Scientist: The target is a DUF1330 domain-containing protein from Thermodesulfobacteriota: MSVYLLAEVEKIHDEKSYNEYIEKARPIVTRYGGKYIVTSDKLSPMSPSWTAQKVVLIEFENKQRMQECFQSAEYREIVHLRTGSIESKAVLIE

The starting minibinder is: GKVLIFDLKDFDNKEEAAQYLYKVVLPFLEQVKEEKGGKVKLEAKLLLDLESGRLFIFFFDDDDDDDDDDIDTIADTVKDKINEAIEKLRQ

Predicted complex (target, then binder):
Amino acid sequence: MSVYLLAEVEKIHDEKSYNEYIEKARPIVTRYGGKYIVTSDKLSPMSPSWTAQKVVLIEFENKQRMQECFQSAEYREIVHLRTGSIESKAVLIE
Amino acid sequence: GKVLIFDLKDFDNKEEAAQYLYKVVLPFLEQVKEEKGGKVKLEAKLLLDLESGRLFIFFFDDDDDDDDDDIDTIADTVKDKINEAIEKLRQ
């Protein structure tokens, strides 16, 4: 059963580092079977609980594949480019 | 939890949105109600992607949601938001 990782990007304070993260993360995510469903900052929130300026939605085949991706050495080498560049919330939708 | 994705370019009016609601959303909510012993504790978040014209409906399990335990109330909220999204995209 597919799982979805929903990331709400609320603030980007280092666009250069965040863009580098995106470029490096996409092939890693794809290698583990992740599919980018939404990567847009042209969004119209239809619920008052949305505060994000950008949303990333990634589908994985299952939770194990998602965990392998984000626990991988190649992902861990680049995650600092994300954590140091944005304020965000992430939730797993199983 | 569940993600529903549909392309609003395929909807011309409120009747088509209502048909989608009854054919897709309500059966999903009824299945959740049956699986959870008759009470639905879901939060629904809706996001319109202006670039693709797609509406995303996210259902989250939320044990603290004490205001939306009636599937008819959840469905009415979703219907209103679908119609709002159609109007916004058509402007």

All structures and binding effects here are predicted from modelled interfaces, not measured.

Binder K45 salt-bridges target E8 and touches target W50. My claim is that K45->M gives a better predicted binder. Agree?

Colleague: Disagree; it's predicted to bind worse, with no reliable placement on the target. Methionine cannot form that salt bridge, a likely cause. Only improvements carry forward, so the starting design remains the parent sequence.

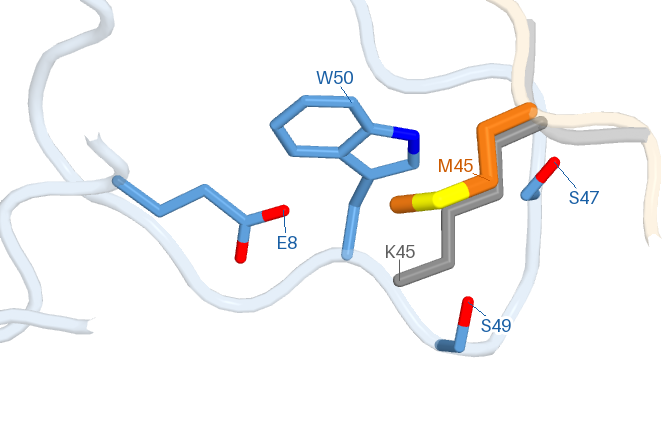
K45->M near target E8 and W50, with the old side chain gray, the new orange and target residues blue. Only one of the repeated predictions is pictured each time, with dashes for its possible hydrogen bonds; the discussion ignores those that don't recur across predictions.

Scientist: Binder G1 grazes target I93 and E94, D49 touches target L43, and F58 contacts target L6, W50, L57 and I93. Does binding rise after G1->R, D49->Y and F58->L?

Colleague: No, predicted binding falls, and the pose is uncertain. Leucine may underfill that hydrophobic patch, but no edit is isolated.

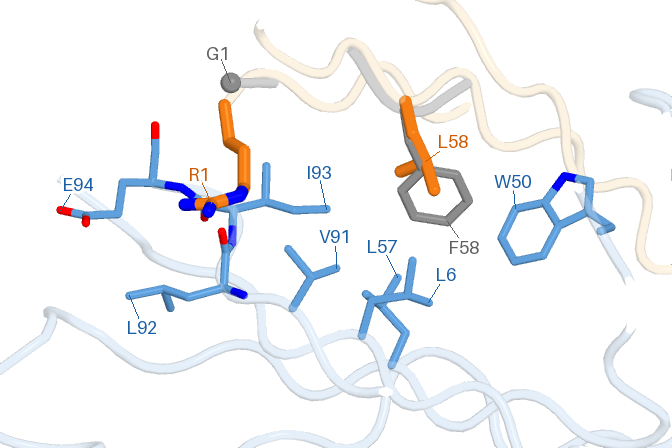
F58->L and G1->R overlaid on the parent pose, near target W50, I93 and E94.

Scientist: Does D49->I alone, beside target L43, improve binding, or is it a liability?

Colleague: It's a predicted liability, leaving no clear pose. Despite its hydrophobic neighbour, this position may need a small polar group.

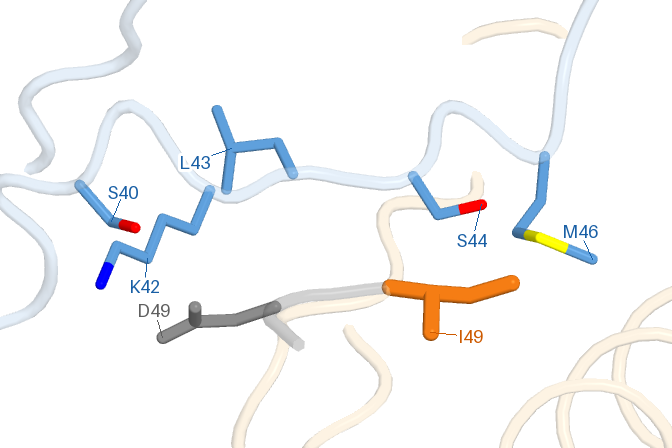
D49->I overlaid on the parent pose, near target S40 and L43.

Scientist: Binder L48 pairs backbones with target S44 and touches target M46; F56 contacts target V38 and L57. How do L48->F, D49->Q and F56->A affect complex formation?

Colleague: It's predicted to be disfavoured, with no settled arrangement. Losing the ring at 56 plausibly costs packing, though any of the edits could contribute.

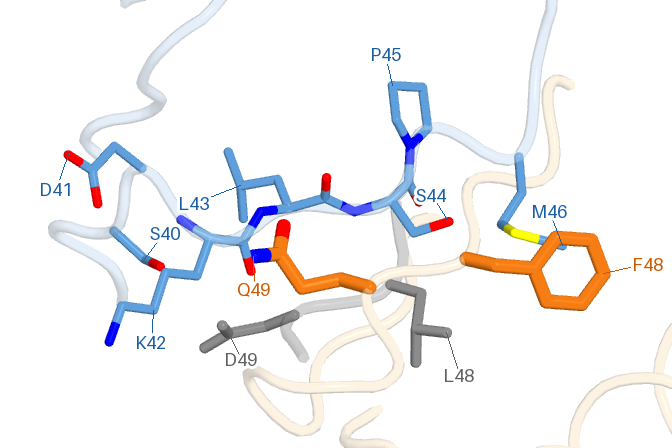
D49->Q and L48->F overlaid on the parent pose, near target L43, S44 and M46.

Scientist: Binder R54 hydrogen-bonds to the backbone of target I37. Is R54->K, with K45->Y and L48->V, tolerated without loss of affinity?

Colleague: No, predicted affinity is lost, and placement is unreliable. Tyrosine lacks the charge for target E8, and lysine may not reproduce arginine's hydrogen bond.

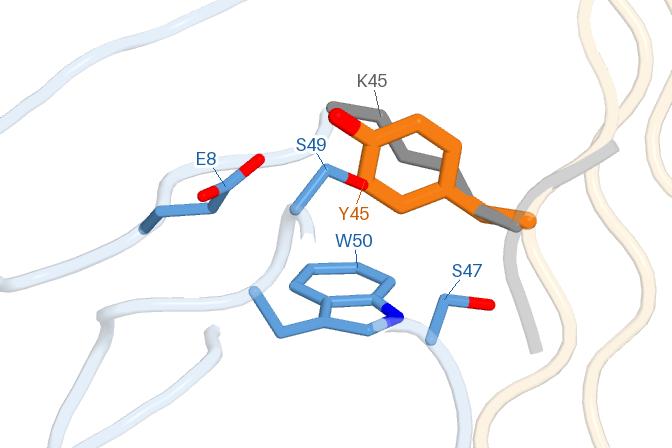
K45->Y overlaid on the parent pose, near target E8 and W50.

Scientist: Binder V3 contacts target Y4 and I93, while L46's backbone bonds to target M46, S47 and W50. Suppose I claim V3->T, L46->V and L48->D make a better binder.

Colleague: I disagree; modelled binding is worse, and the pose unresolved. Added polarity beside hydrophobic target residues may be responsible.

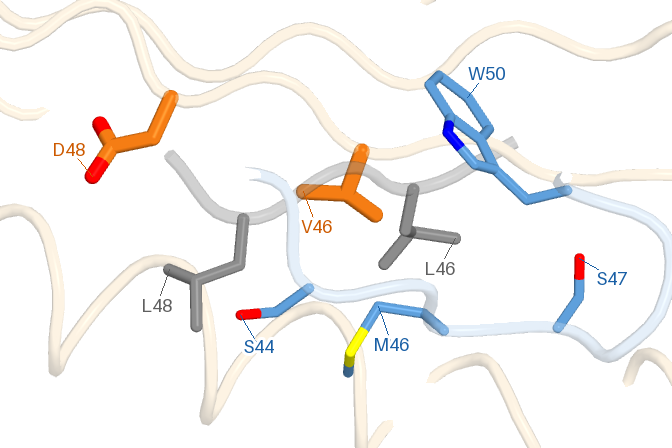
L46->V and L48->D near target S44 and M46.

Scientist: Binder E43 skims target S49, and F60 rests against target V91 and I93. Does binding rise after E43->H, F58->E and F60->L?

Colleague: No, it's predicted to fall, without a dependable pose. Burying glutamate in the hydrophobic patch around binder position 58 is one plausible cost.

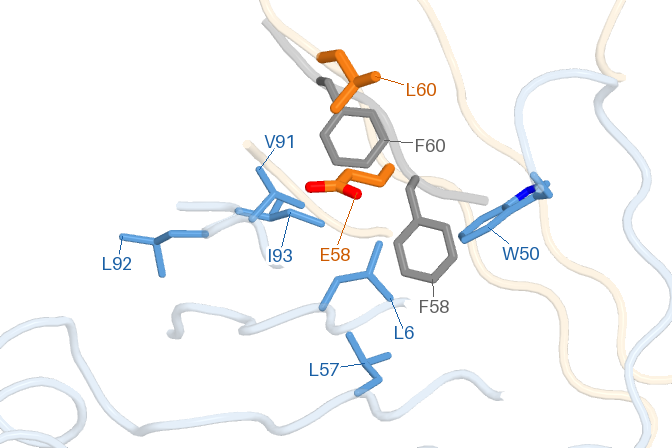
F58->E and F60->L overlaid on the parent pose, near target L6, V91 and I93.

Scientist: Binder L46 also leans against target M46. Is L46->I an improvement or a liability?

Colleague: It improves predicted binding and enters the parent sequence. Its backbone bonds persist. Binder K45 gains contact with target S49, and L50 with target K42, while K81 loses a hydrogen bond to target M46. Beta-branched isoleucine favours strands, so it may steady the pairing.

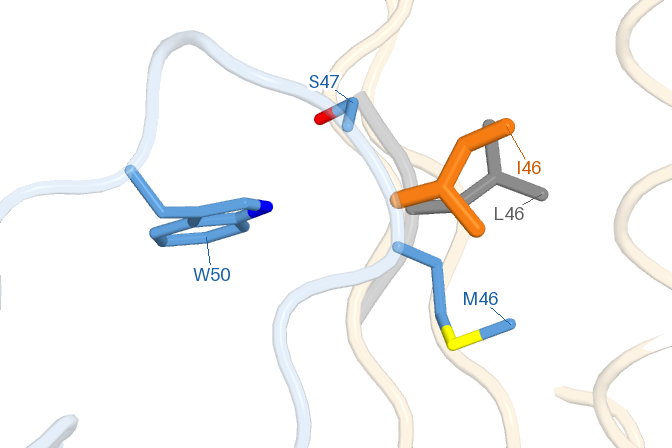
L46->I near target M46, S47 and W50.

Scientist: What does F60->L alone, against target V91 and I93, do to complex formation?

Colleague: It's predicted to be favoured, so the edit stays. Leucine keeps both contacts, and binder K45 gains hydrogen bonds to target S49. The ring seems dispensable, though local contacts don't explain the gain. Round seven's loss probably involves its other edits.

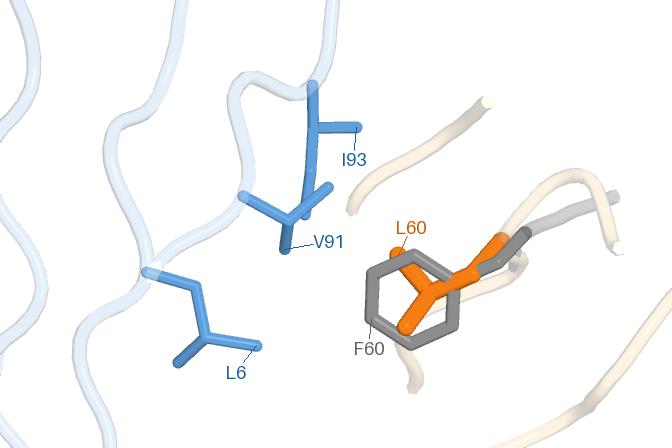
F60->L near target V91 and I93.

Scientist: Binder L47 contacts target L43, W50 and V55. Is L47->Y tolerated without losing affinity?

Colleague: No, predicted affinity drops. Tyrosine keeps those partners and contacts appear elsewhere, but binder E43 and K45 lose hydrogen bonds to target S49. The larger ring may shift the strand.

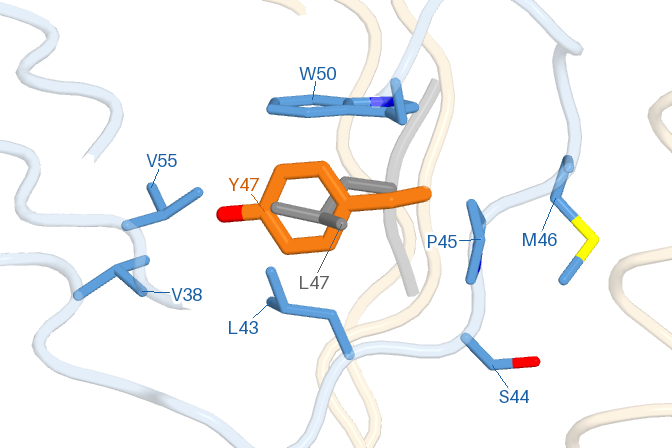
L47->Y near target L43, W50 and V55.

Scientist: Binder K2 brushes target I93. I claim K2->P, with L48->D and R54->K beside target M46 and I37 respectively, binds better. Agree?

Colleague: Disagree; it's predicted to bind far worse, with no trustworthy pose. Proline and aspartate both suit strands poorly, but the effects cannot be separated.

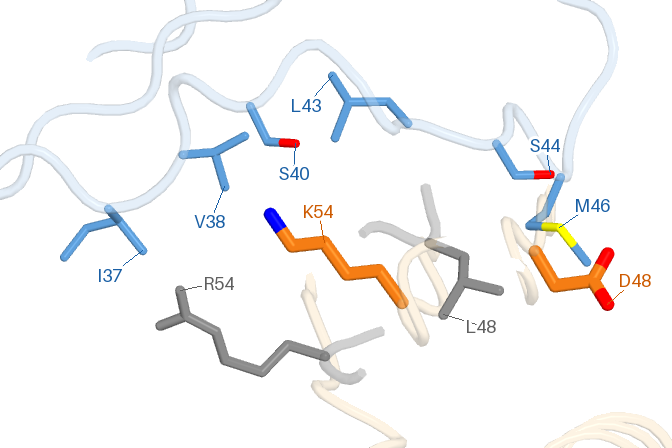
R54->K and L48->D overlaid on the parent pose, near target I37, S44 and M46.

Scientist: Back at binder L47, against target L43, W50 and V55, does binding rise after L47->V?

Colleague: Yes, predicted binding rises, and valine joins the parent sequence. It keeps target L43 and W50 but loses V55. Binder A44's backbone now bonds to target S49, replacing bonds from binder E43 and K45. Given tyrosine's result, a compact strand-forming residue seems to fit better.

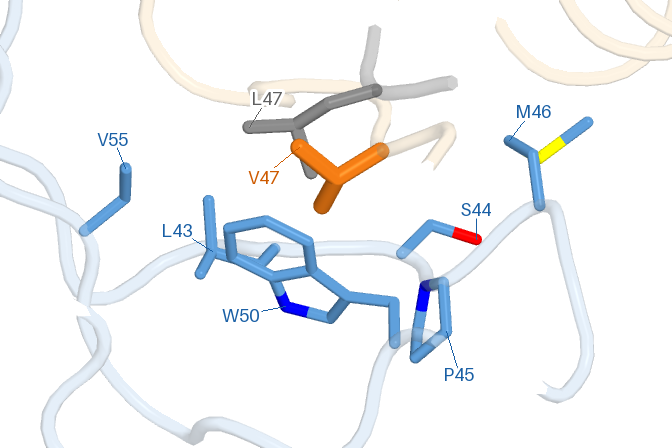
L47->V near target L43, W50 and V55.

Scientist: Binder K45 still salt-bridges target E8, I46 pairs with target M46 and S47, and L50 with target K42. Do K45->I, I46->L and L50->Y help or hurt?

Colleague: They're a large predicted liability, leaving placement uncertain. Removing the salt bridge and undoing round eight could both contribute.

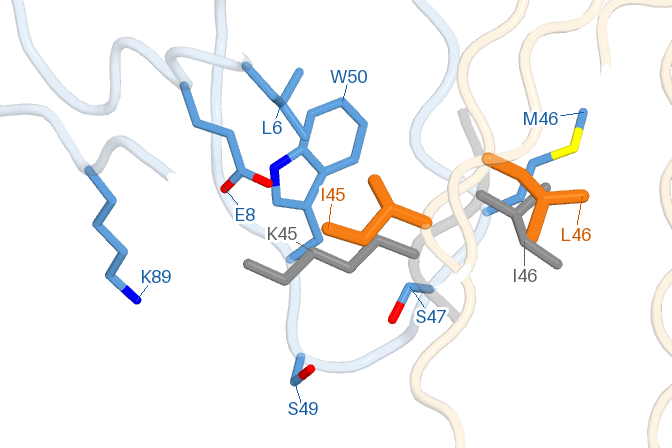
I46->L and K45->I near target E8, M46 and W50.

Scientist: Binder D49 now hydrogen-bonds to target S40, while V47 and F56 cover hydrophobic target residues. Predict complex formation after V47->A, D49->I and F56->Y.

Colleague: It's predicted to be strongly disfavoured, with no convincing pose. Isoleucine cannot make that side-chain bond, and alanine may be too small, though neither is isolated here.

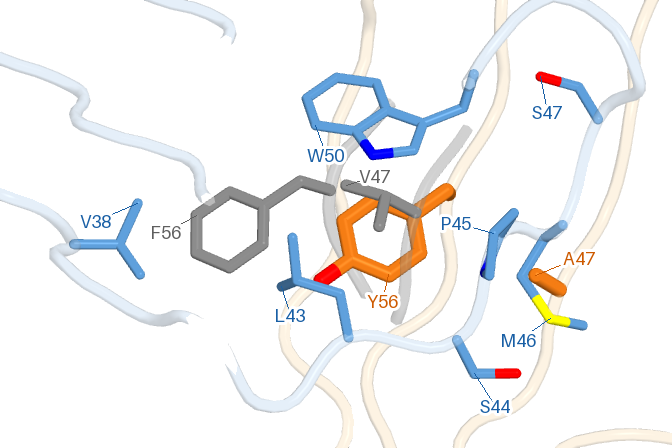
F56->Y and V47->A overlaid on the parent pose, near target V38, L43 and W50.

Scientist: Binder F59 scarcely reaches target I93. Does affinity survive F59->L?

Colleague: No, some predicted affinity is lost. Leucine makes no lasting target contact, so the interface offers little explanation.

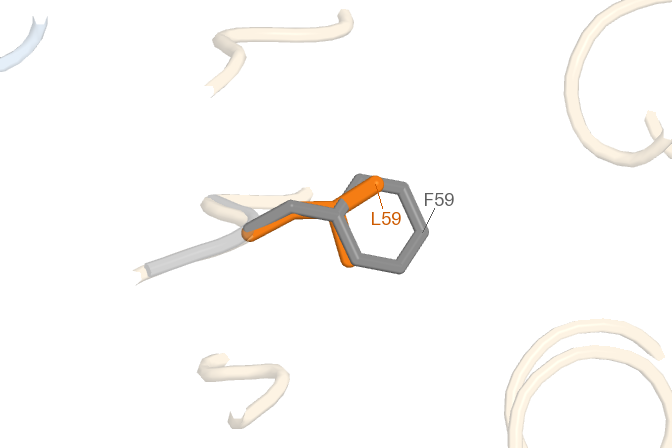
F59->L, with no target residue close enough to draw.

Scientist: Consider G1->K near target E94, D49->W at target S40, and F56->H against target V38 and L57. Would you agree they bind better?

Colleague: No, predicted binding is far worse, and the pose indeterminate. Tryptophan may crowd a polar site, while histidine offers less hydrophobic surface than phenylalanine.

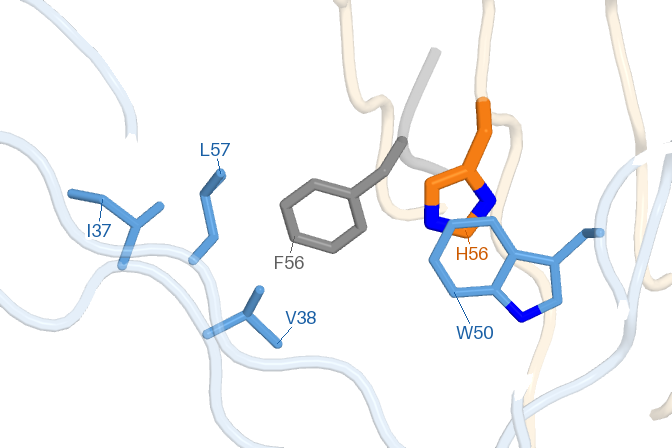
F56->H overlaid on the parent pose, near target V38 and L57.

Scientist: Binder E51 lightly touches target S40 and K42. Does binding rise after E51->R?

Colleague: No, predicted binding falls sharply. Arginine gains a salt bridge to target D41, but binder A44 loses its bond to target S49, and K45 its packing against target E8. The new attraction may pull the strand out of position.

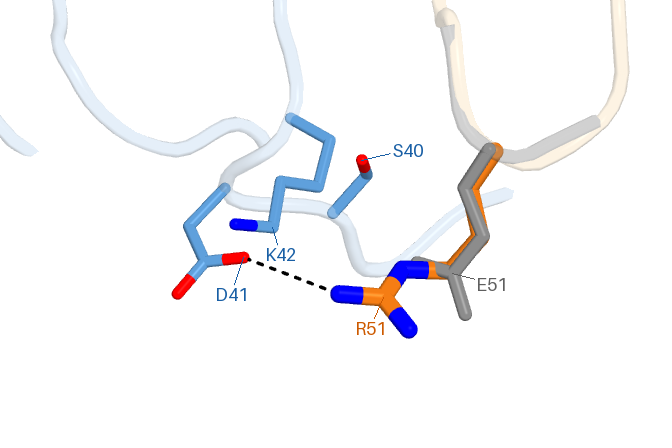
E51->R near target S40, D41 and K42.

Scientist: Binder E84, on a helix, touches target M46. Is E84->W a benefit or a liability?

Colleague: A predicted liability. Tryptophan touches the same methionine and gains no partner; the contacts don't explain the decline.

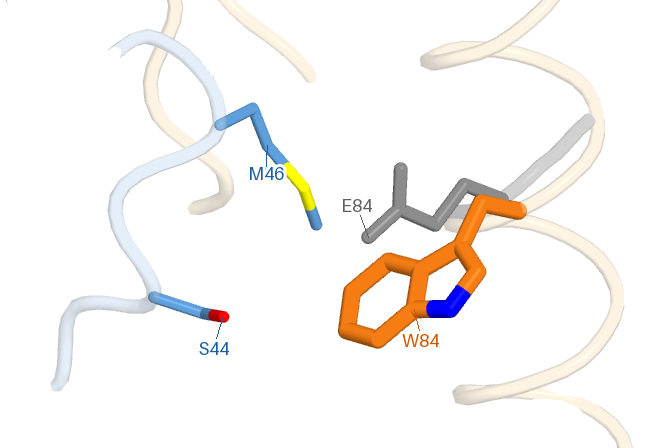
E84->W near target S44 and M46.

Scientist: Binder L48 contacts target S44 and M46, L60 now touches target I93, and A85 grazes target M46. What do L48->I, L60->R and A85->H do to complex formation?

Colleague: It's predicted to be favoured, and all three stay. I48 keeps leucine's contacts, R60 lies against target V91, and H85 has no persistent target partner. Binder L21 replaces K81 and E84 against target M46, and D49 gains target V38. Further beta-branching may help the strand, but no single edit can take credit.

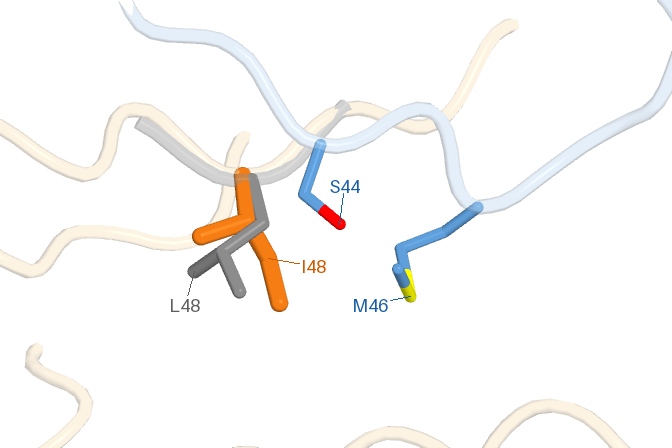
L48->I near target S44 and M46.

Scientist: Which design is best overall?

Colleague: The one carrying L46->I, L47->V, L48->I, F60->R and A85->H, predicted to bind far better than the start, with a well-defined interface: GKVLIFDLKDFDNKEEAAQYLYKVVLPFLEQVKEEKGGKVKLEAKIVIDLESGRLFIFFRDDDDDDDDDDIDTIADTVKDKINEHIEKLRQ

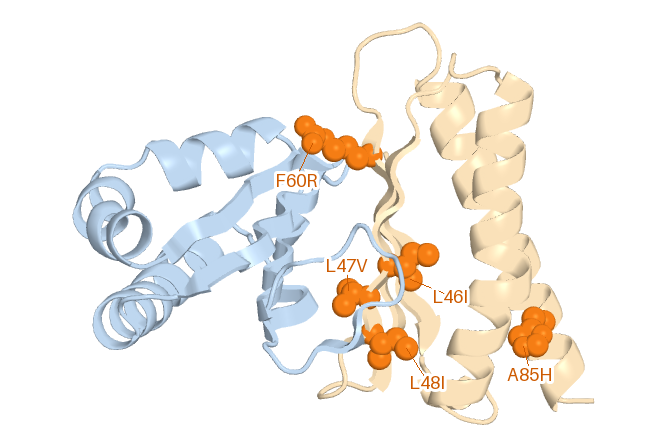
The final complex, with the target pale blue, the binder pale orange and side chains that differ from the start as orange spheres.

Scientist: What does this target want from a binder?

Colleague: The predictions favour backbone pairing, with binder positions 46, 48 and 50 meeting target M46, S44 and K42. Compact, beta-branched hydrophobic residues suit binder positions 46 to 48, although only 46 and 47 have single-edit support. Polar contacts flank them: binder K45 to target E8, D49 to target S40, and R54 to target I37's backbone.

Alongside, binder V3, F56 and F58 cover the target's hydrophobic sheet, including Y4, L6, V38, L57 and I93, while binder position 60 needs no ring. The predictions argue against removing the positive charge at binder position 45, placing an aromatic at 47 or a hydrophobic residue at 49, and reversing the charge at 51. They also favour keeping binder F59 and E84 and, less certainly, avoiding acidic residues at 48 and 58.